# Side-chain swaps in a minibinder for a cyanobacterial ATP-binding protein

The starting design is a helical minibinder of 65 residues. Its second and third helices rest against a mostly helical surface of the target, an ATP-binding protein from Cyanophyceae, possibly represented here by a single domain.

Target sequence: MWLMYVVDVKDFEELKKLKTSIQFPSELKALENALGWFDQFKPSYVRQKVWLQCQLALAEGFTNAVRHAHKDLPEEVSIDVEVTLFPQRLELRIWDQGPPFDLEQRLIDLKQEMNPQSGGGRGIAILHKIADHLSYTRTDDNRNCLLIVKCYQELGKRDLKTFCKENVKESRLPIVRPME

Starting binder: MSISEFLKRFDISDESIAVMLAVFYRAMKNPKDDRFRKRARQFFELLAELYGFDPDEFEEAARRE

Co-folded model of the target and the binder:
């Protein structure tokens, strides 16, 4: 078994550096506070362009929760935002309490529209453009979770291949054993 | 030209983007926070690239308000 398999998604996910969450009221005025809260977690090694894309994704996801998911709900409902940082990627989760919604079908419908140059306020299209992975799923607690994954560096085959080869040769990670 | 008129002129109908543009523009013009002001300029330029507008035109429009 070659260590080239060591560079799979599981290896990156086991080394998370930060997981934090916060709750906001369901109103657009809270978006400025959410952006301010989110910005404090920027790792120094993440380029500004990449971090802006993460901020845009937060803004679009938050606004979708307020304007669409919660449009017929009382203002007391909240939006939960969770940030998980890994060495090479960000996972941003935005939880809403709205009805189920099929994001994949909406993206298909948007691609089939005859007016592609209108720029017609398609926050979902922006999320799809920014995210390296995007999903919107119903969770066991009757909420929806928008998951946005953004890699800090372009995950081009050459960068990933180089990392895999180096880890194969330096696979002598410390083995944690009971000290007795 | 107001920020709303700018957004309409360049077909930027997304309220979240409008909020971000306003926040970054105000931070860019805040003389008390030079570090965030420089970041706000970078964010402006990246937004302009993403949406295809000229950041100098946005600044001129916002200045008239």
């Amino acid at each position: 078994m070659w260590l080239m398999y060591v560079v799979d998604v599981k290896d990156f996910e086991e080394l998370k550096k930060l997981k934090t969450s916060i709750q906001f009221p369901s109103e657009l005025k809270a978006l400025e506070n959410a952006l301010g809260w989110f910005d404090q977690f920027k790792p120094s090694y993440v380029r500004q362009k990449v971090w802006l894309q993460c901020q845009l994704a937060l803004a679009e996801g938050f606004t979708n929760a307020v304007r669409h998911a919660h449009k017929d709900l009382p203002e007391e409902v909240s939006i939960d935002v969770e940030v998980t940082l890994f060495p090479q990627r960000l996972e941003l989760r935005i939880w809403d309490q709205g009805p189920p919604f099929d994001l994949e079908q909406r993206l298909i419908d948007l691609k089939q529209e005859m007016n592609p140059q209108s720029g017609g306020g398609r926050g979902i299209a922006i999320l799809h453009k920014i995210a390296d992975h995007l999903s919107y799923t119903r969770t066991d607690d009757n909420r929806n979770c928008l998951l946005i994954v953004k890699c800090y560096q372009e995950l081009g085959k050459r960068d990933l291949k180089t990392f895999c080869k180096e880890n194969v040769k330096e696979s002598r990670l410390p083995i944690v054993r009971p000290m007795e | 030209m107001s920020i709303s008129e700018f957004l309409k002129r360049f077909d930027i109908s997304d309220e979240s983007i409008a909020v971000m543009l306003a926040v970054f523009y105000r931070a860019m013009k805040n003389p008390k926070d030079d570090r965030f002001r420089k970041r706000a300029r970078q964010f402006f330029e990246l937004l302009a690239e993403l949406y295809g507008f000229d950041p100098d035109e946005f600044e001129e429009a916002a200045r008239r308000e």

All structures and binding effects here come from computation, not experiment.

On the binder's second helix, Val19, Met20 and Phe24 lie against a hydrophobic stretch formed by target Leu31, Leu35, Leu52, Leu56 and Ala59. From the third helix, Phe43 and Leu46 also meet target Leu52. Binder Glu15 and Arg39 form salt bridges with target Arg67 and Asp39, respectively.

Every swap is made in the binder. Each variant is built from and compared with the baseline, the best design so far.

## I17H

Ile17, on the second helix, only grazes target Leu56. What happens with histidine there?

The swap is computed to be unfavorable, and the binder has no reliable placement on the target. So light a contact hardly explains this; isoleucine may help support the binder's own fold.

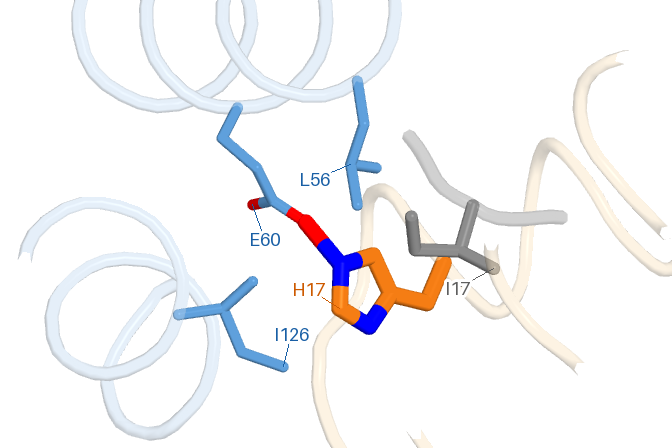
I17H near target Leu56, Glu60 and Ile126, with the old side chain gray, the new one orange and target residues blue. Here and below, any dashes link polar atoms that lie close in one sampled model; a bond that most other predictions lack is treated as absent in the text.

## F10Y, F24L and K38S

Phe24 rests on target Leu52, while Phe10 in the first helix and Lys38 in the third make no lasting target contact. How does swapping all three fare?

The variant is computed to be unfavorable, with no dependable binding position. Losing the ring beside Leu52 could matter, but the three effects cannot be separated here.

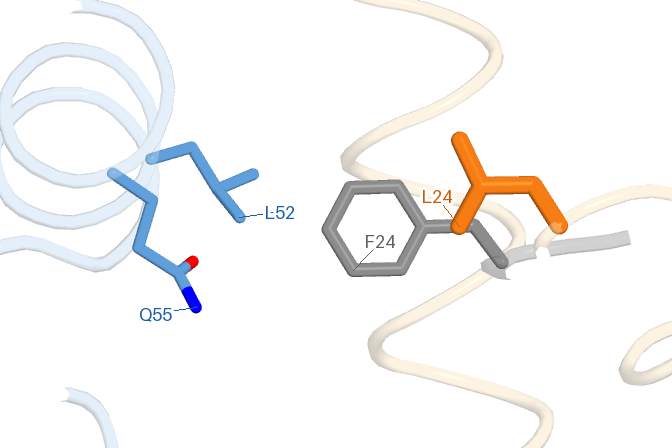
F24L beside target Leu52 and Gln55.

## D11E, S16I and F43Y

Loop residue Asp11 hydrogen-bonds to the backbone of target Gly119, Ser16 sits against target Ala59, and Phe43 meets target Leu52. What does enlarging each one do?

Together the swaps are computed to be unfavorable, leaving the pose uncertain. Isoleucine might crowd Ala59, or tyrosine might bring a hydroxyl into greasy surroundings.

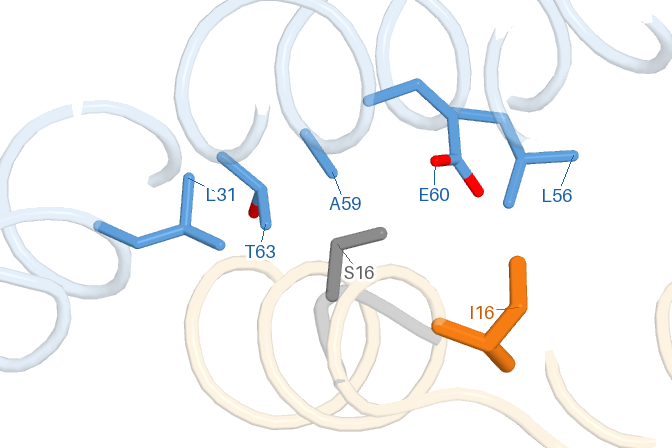
S16I, overlaid on the baseline pose, with target Ala59, Glu60 and Thr63.

## D11I, V23R and Y51W

Here Asp11 again changes beside target Gly119, along with Val23, which touches target Glu32, and Tyr51, which leans on target Ile126. How do isoleucine, arginine and tryptophan compare?

This set is computed to be unfavorable. Arginine could in principle pair with Glu32, but no trustworthy pose emerges to show that, and no single swap can be blamed.

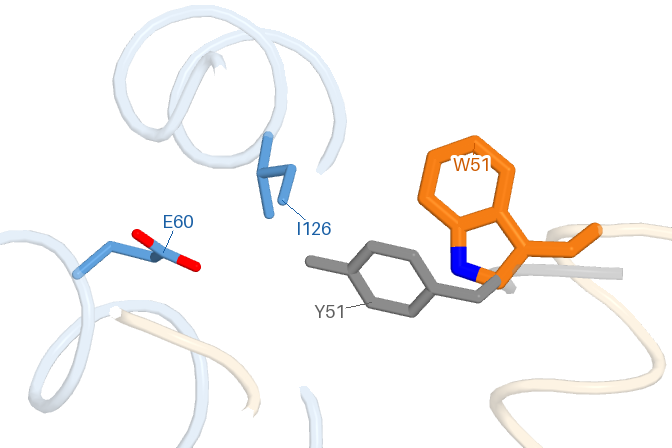
Y51W, overlaid on the baseline pose, near target Glu60 and Ile126.

## I17K, R39Y and E49R

Binder Arg39 pairs with target Asp39 and lies along target Gln48. Binder Ile17 and Glu49 just brush target Leu56 and Lys49, respectively. What follows from rearranging the charges?

The result is computed to be unfavorable, and the binder finds no settled position. Tyrosine cannot make the salt bridge, and the new arginine may repel target Lys49; either could contribute.

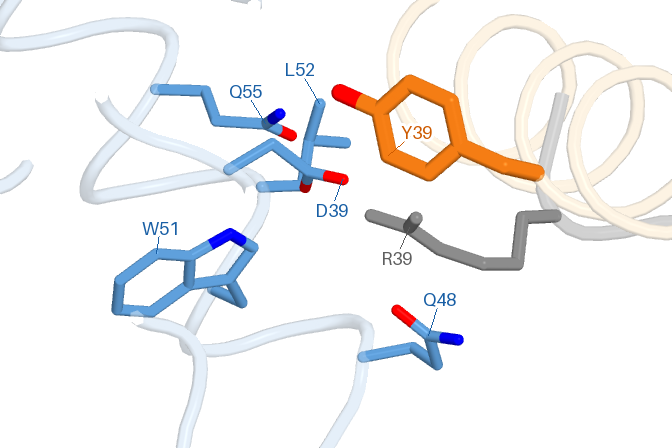
R39Y, overlaid on the baseline pose, with target Asp39, Gln48 and Leu52.

## F24L

Phe24 presses its ring against target Leu52. What does leucine do as the only change?

Alone, the swap is computed to be unfavorable, with no reliable pose. Leucine is hydrophobic too, so the ring's size or flat shape probably matters. This swap could account for the earlier result with F10Y and K38S.

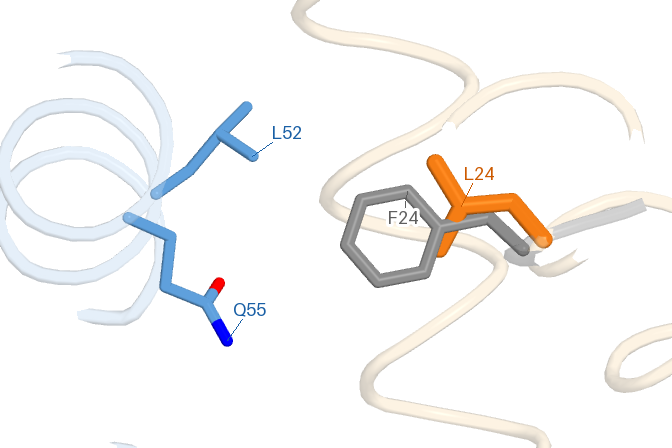
F24L, overlaid on the baseline pose, beside target Leu52 and Gln55.

## F24I

Isoleucine offers a different shape for the spot where Phe24 meets target Leu52. How does it fare?

It too is computed to be unfavorable, and the placement is again unresolved. Both smaller side chains may leave space that phenylalanine fills.

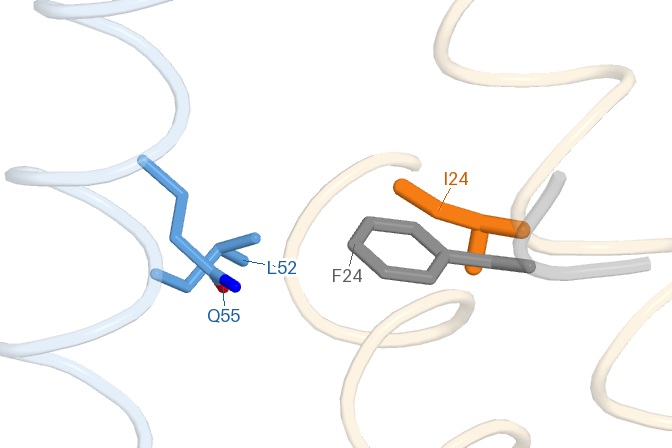
F24I, overlaid on the baseline pose, beside target Leu52 and Gln55.

## V23L

Val23, on the second helix, lies against target Glu32. What does one more carbon do?

The swap is computed to be favorable, and this variant becomes the baseline. Leu23 still meets Glu32, while binder Asp11 and Tyr51 loosen their contacts with target Gly119 and Ile126. The contacts do not explain the gain, though leucine generally suits a helix better than valine does.

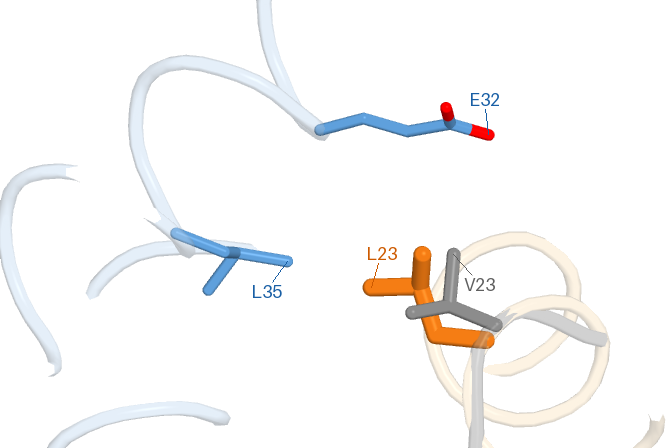
V23L with target Glu32 and Leu35.

## M20F

In the new baseline, Met20 nestles against target Gln55, Leu56 and Ala59. How does an aromatic ring fare there?

Phenylalanine is computed to be unfavorable. The binder shifts, and Phe20 holds no steady target contact. Binder Ser16 loses its hydrogen bond to target Glu60, while Ser13 gains one. Flexible methionine probably follows this surface more easily than a rigid ring.

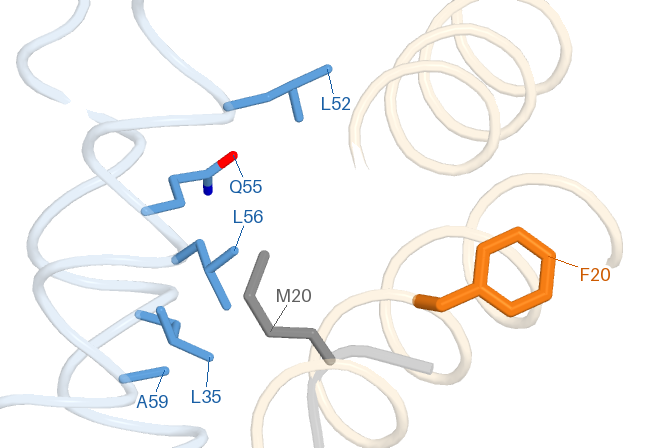
M20F among target Leu35, Gln55, Leu56 and Ala59.

## I17F, V19Q and Y51W

Val19 sits on target Leu31. Ile17 skims target Leu56, Glu60 and Ile126, and Tyr51 now only skims Ile126. What do two larger rings and a glutamine bring?

The combination is computed to be strongly unfavorable, without a credible pose. A polar amide may suit Leu31 poorly, or the rings may cause crowding.

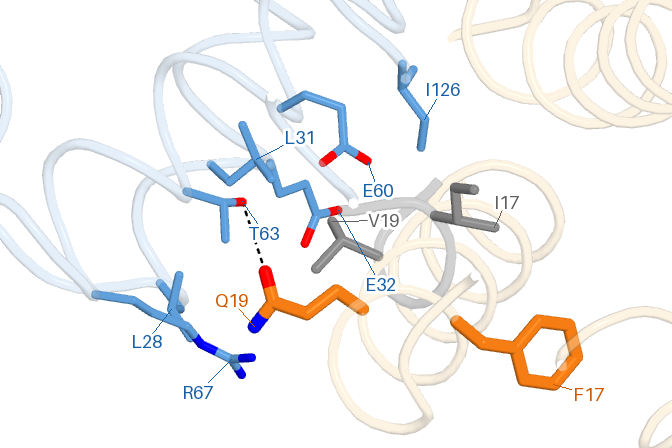
V19Q and I17F with target Leu31, Glu60 and Ile126.

## D14L

Loop residue Asp14 lies close to target Glu60, and both are negatively charged. What happens when leucine removes the binder's charge there?

The swap is computed to be unfavorable. Leu14 finds no stable contact, the binder shifts, and its Glu15 approaches Glu60 instead. Binder Tyr51 regains target Ile126, but Met20 slips off target Leu56 and Ala59. Aspartate may help position the start of the second helix despite the apparent repulsion.

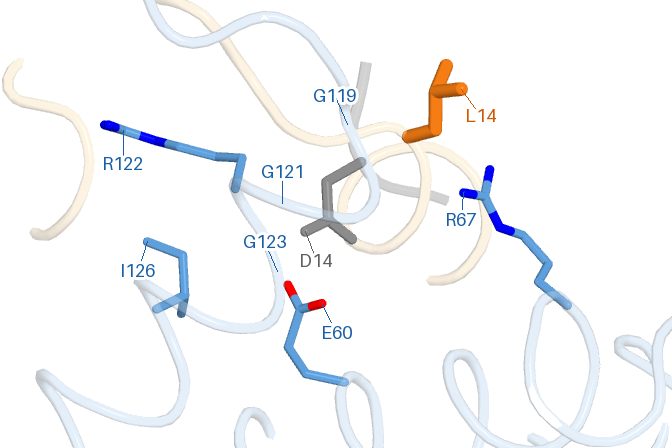
D14L near target Glu60, Arg67 and Arg122.

## D11L, I17A and R39E

In this baseline, Asp11 has no steady target contact, Ile17 lightly touches the patch around target Leu56, and Arg39 lies along target Gln48. How do these three swaps fare together?

They are computed to be strongly unfavorable, and no clear pose remains. Glutamate might repel target Asp39, and alanine might leave a gap within the binder, but neither effect is isolated.

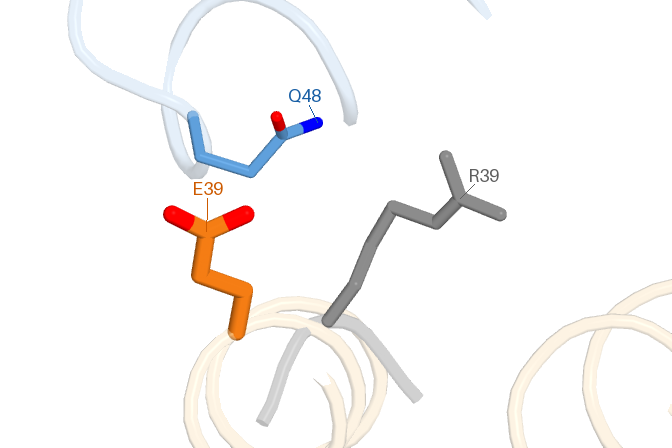
R39E, overlaid on the baseline pose, beside target Gln48.

## S13L, S16P and R39G

Ser16 hydrogen-bonds to target Glu60, Thr63 and the backbone of Ala59. Ser13 grazes target Ser118, and Arg39 rests on target Gln48. What comes of replacing all three?

The variant is computed to be about neutral, so the baseline stays. Pro16 fits against the same three residues without hydrogen bonds, Leu13 has no steady contact, and Gly39 only brushes target Gln48 and Leu52. Binder Gln42 gains a hydrogen bond to the backbone of target Lys49. Proline is often tolerated near a helix's start, and gains may be offsetting losses.

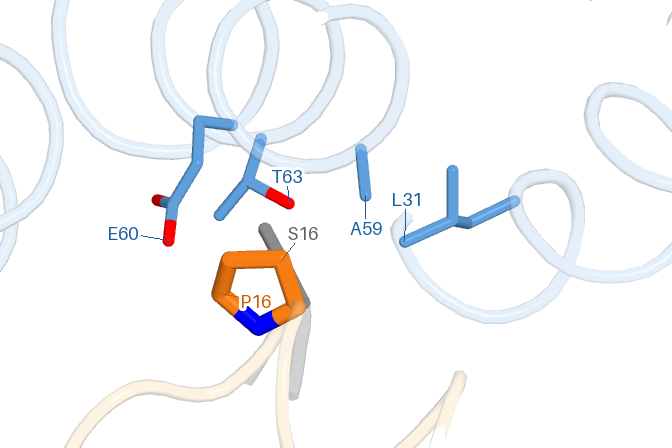
S16P against target Ala59, Glu60 and Thr63.

## S13E, Q42D and L46I

On the third helix, Gln42 lies against target Gln48, and Leu46 against target Leu52 and Gln53. In the loop, Ser13 just reaches target Ser118. What do two acids and an isoleucine do?

This variant is computed to be strongly favorable and becomes the baseline, keeping Leu23. Asp42 hydrogen-bonds to Gln48 and touches target Lys49, Ile46 adds Lys49 to its contacts, and Glu13 merely grazes target Gly119.

Unchanged binder residues gain too: Glu45 forms a salt bridge with Lys49, the Lys38 backbone hydrogen-bonds to Gln48, and Arg39 hydrogen-bonds to target Gln55. The third helix seems better seated, with added negative charge suiting the lysine, though the credit belongs to the swaps as a group.

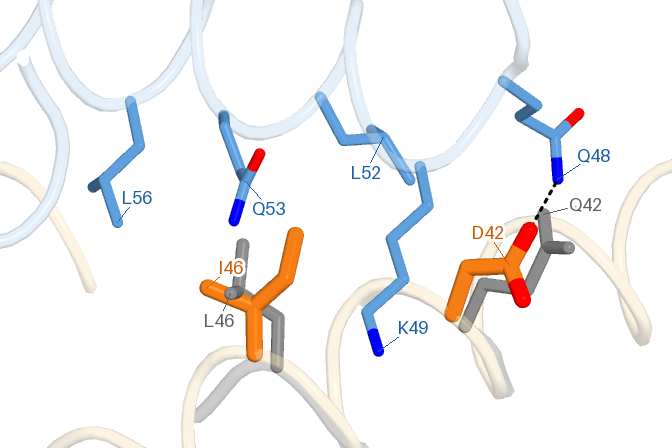
L46I and Q42D with target Gln48, Lys49, Leu52 and Gln53.

## M20F, K38S and E57L

Met20 still meets target Gln55, Leu56 and Ala59, and Lys38 bonds through its backbone to target Gln48. Glu57, on the fourth helix, has no regular target contact. How does this trio fare?

It is computed to be strongly unfavorable. Ser38 keeps the backbone bond, Leu57 stays uninvolved, and Phe20 retains methionine's partners while adding target Leu35. Yet binder Ser16 loses its hydrogen bonds to target Ala59 and Thr63. The ring may disturb the second helix, although the other swaps could contribute.

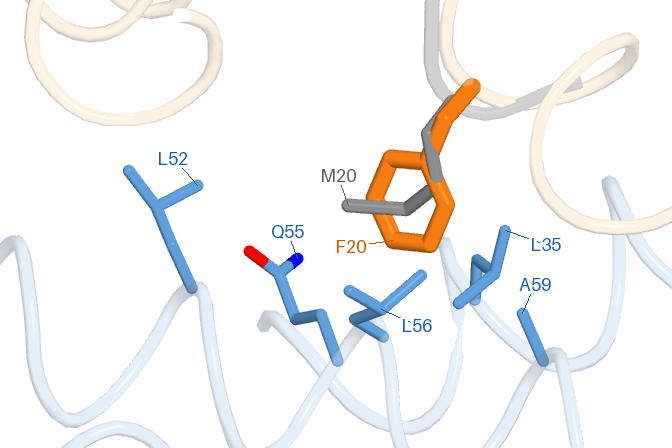
M20F with target Leu35, Gln55, Leu56 and Ala59.

## M20F, R39K and Y51F

Met20 starts from the same patch. Arg39 now pairs with target Asp39, hydrogen-bonds to target Gln55 and touches Gln48 and Leu52, while Tyr51 rests on target Arg122. What do three chemically similar replacements do?

The set is computed to be strongly unfavorable. Phe20 touches target Leu35 and Gln55 but loses Leu56 and Ala59. Lys39 keeps the packing without either polar link, and Phe51 only grazes target Ile126. Any of these losses could matter; lysine shares arginine's charge but has less reach.

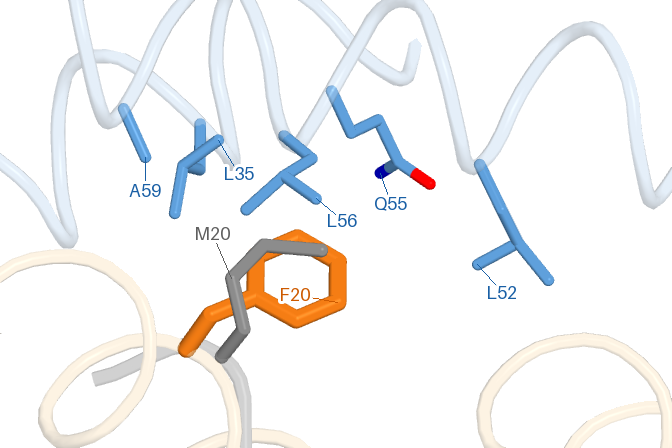
M20F beside target Leu35, Leu52, Gln55 and Leu56.

## I17T

Ile17 still makes only glancing contact with target Leu56, Glu60 and Ile126. What about threonine, similarly branched but smaller and polar?

The swap is computed to be strongly unfavorable. Thr17 makes the same light contacts, so these offer no explanation. As with histidine, the cost may lie in the binder's own hydrophobic packing.

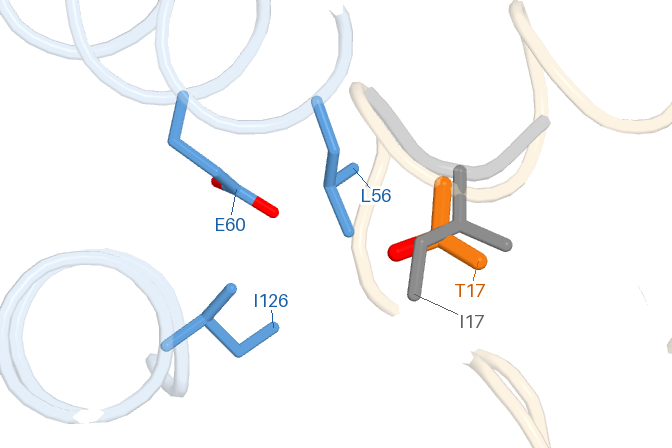
I17T near target Leu56, Glu60 and Ile126.

## The resulting design

The best design overall carries S13E, V23L, Q42D and L46I. It is computed to be much more favorable than the start, with a confidently predicted interface.

Final binder: MSISEFLKRFDIEDESIAVMLALFYRAMKNPKDDRFRKRARDFFEILAELYGFDPDEFEEAARRE

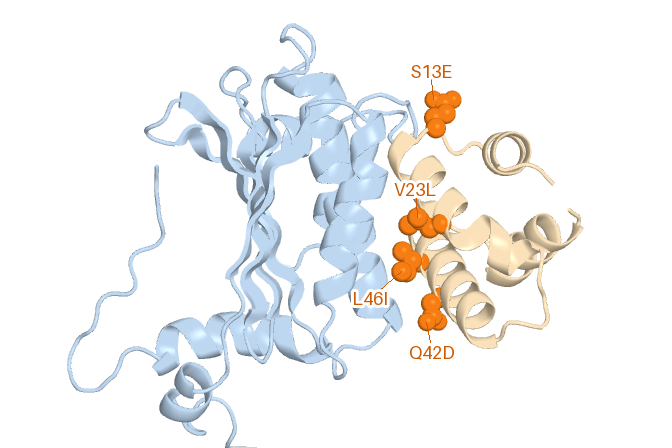
The final complex, with the target pale blue, the binder pale orange and side chains that differ from the start as orange spheres.

## What this target wants

The predictions favor a hydrophobic center on the binder: Val19 on target Leu31, flexible Met20 on target Leu56 and Ala59, and aromatic Phe24 on target Leu52. They also favor leucine over valine at binder position 23 and keeping Ile17, although neither is a firm contact in the final model.

Along the third helix, they favor polar partners for target Gln48 and Lys49. Binder Asp42 bonds to the glutamine, Glu45 and Glu49 pair with the lysine, and Ile46 packs alongside. Binder Arg39 reaches target Asp39 and Gln55.

Elsewhere, binder Glu15 pairs with target Arg67, Leu50 and Tyr51 rest on the region around target Arg122 and Ile126, and small Ser16 bonds to target Ala59, Glu60 and Thr63. Ser16 and Arg39 may be negotiable, since one variant replaces both with little predicted change.

The predictions argue against leucine or isoleucine at binder position 24, phenylalanine at 20, histidine or threonine at 17, and leucine at 14, even though Asp14 sits near a like charge.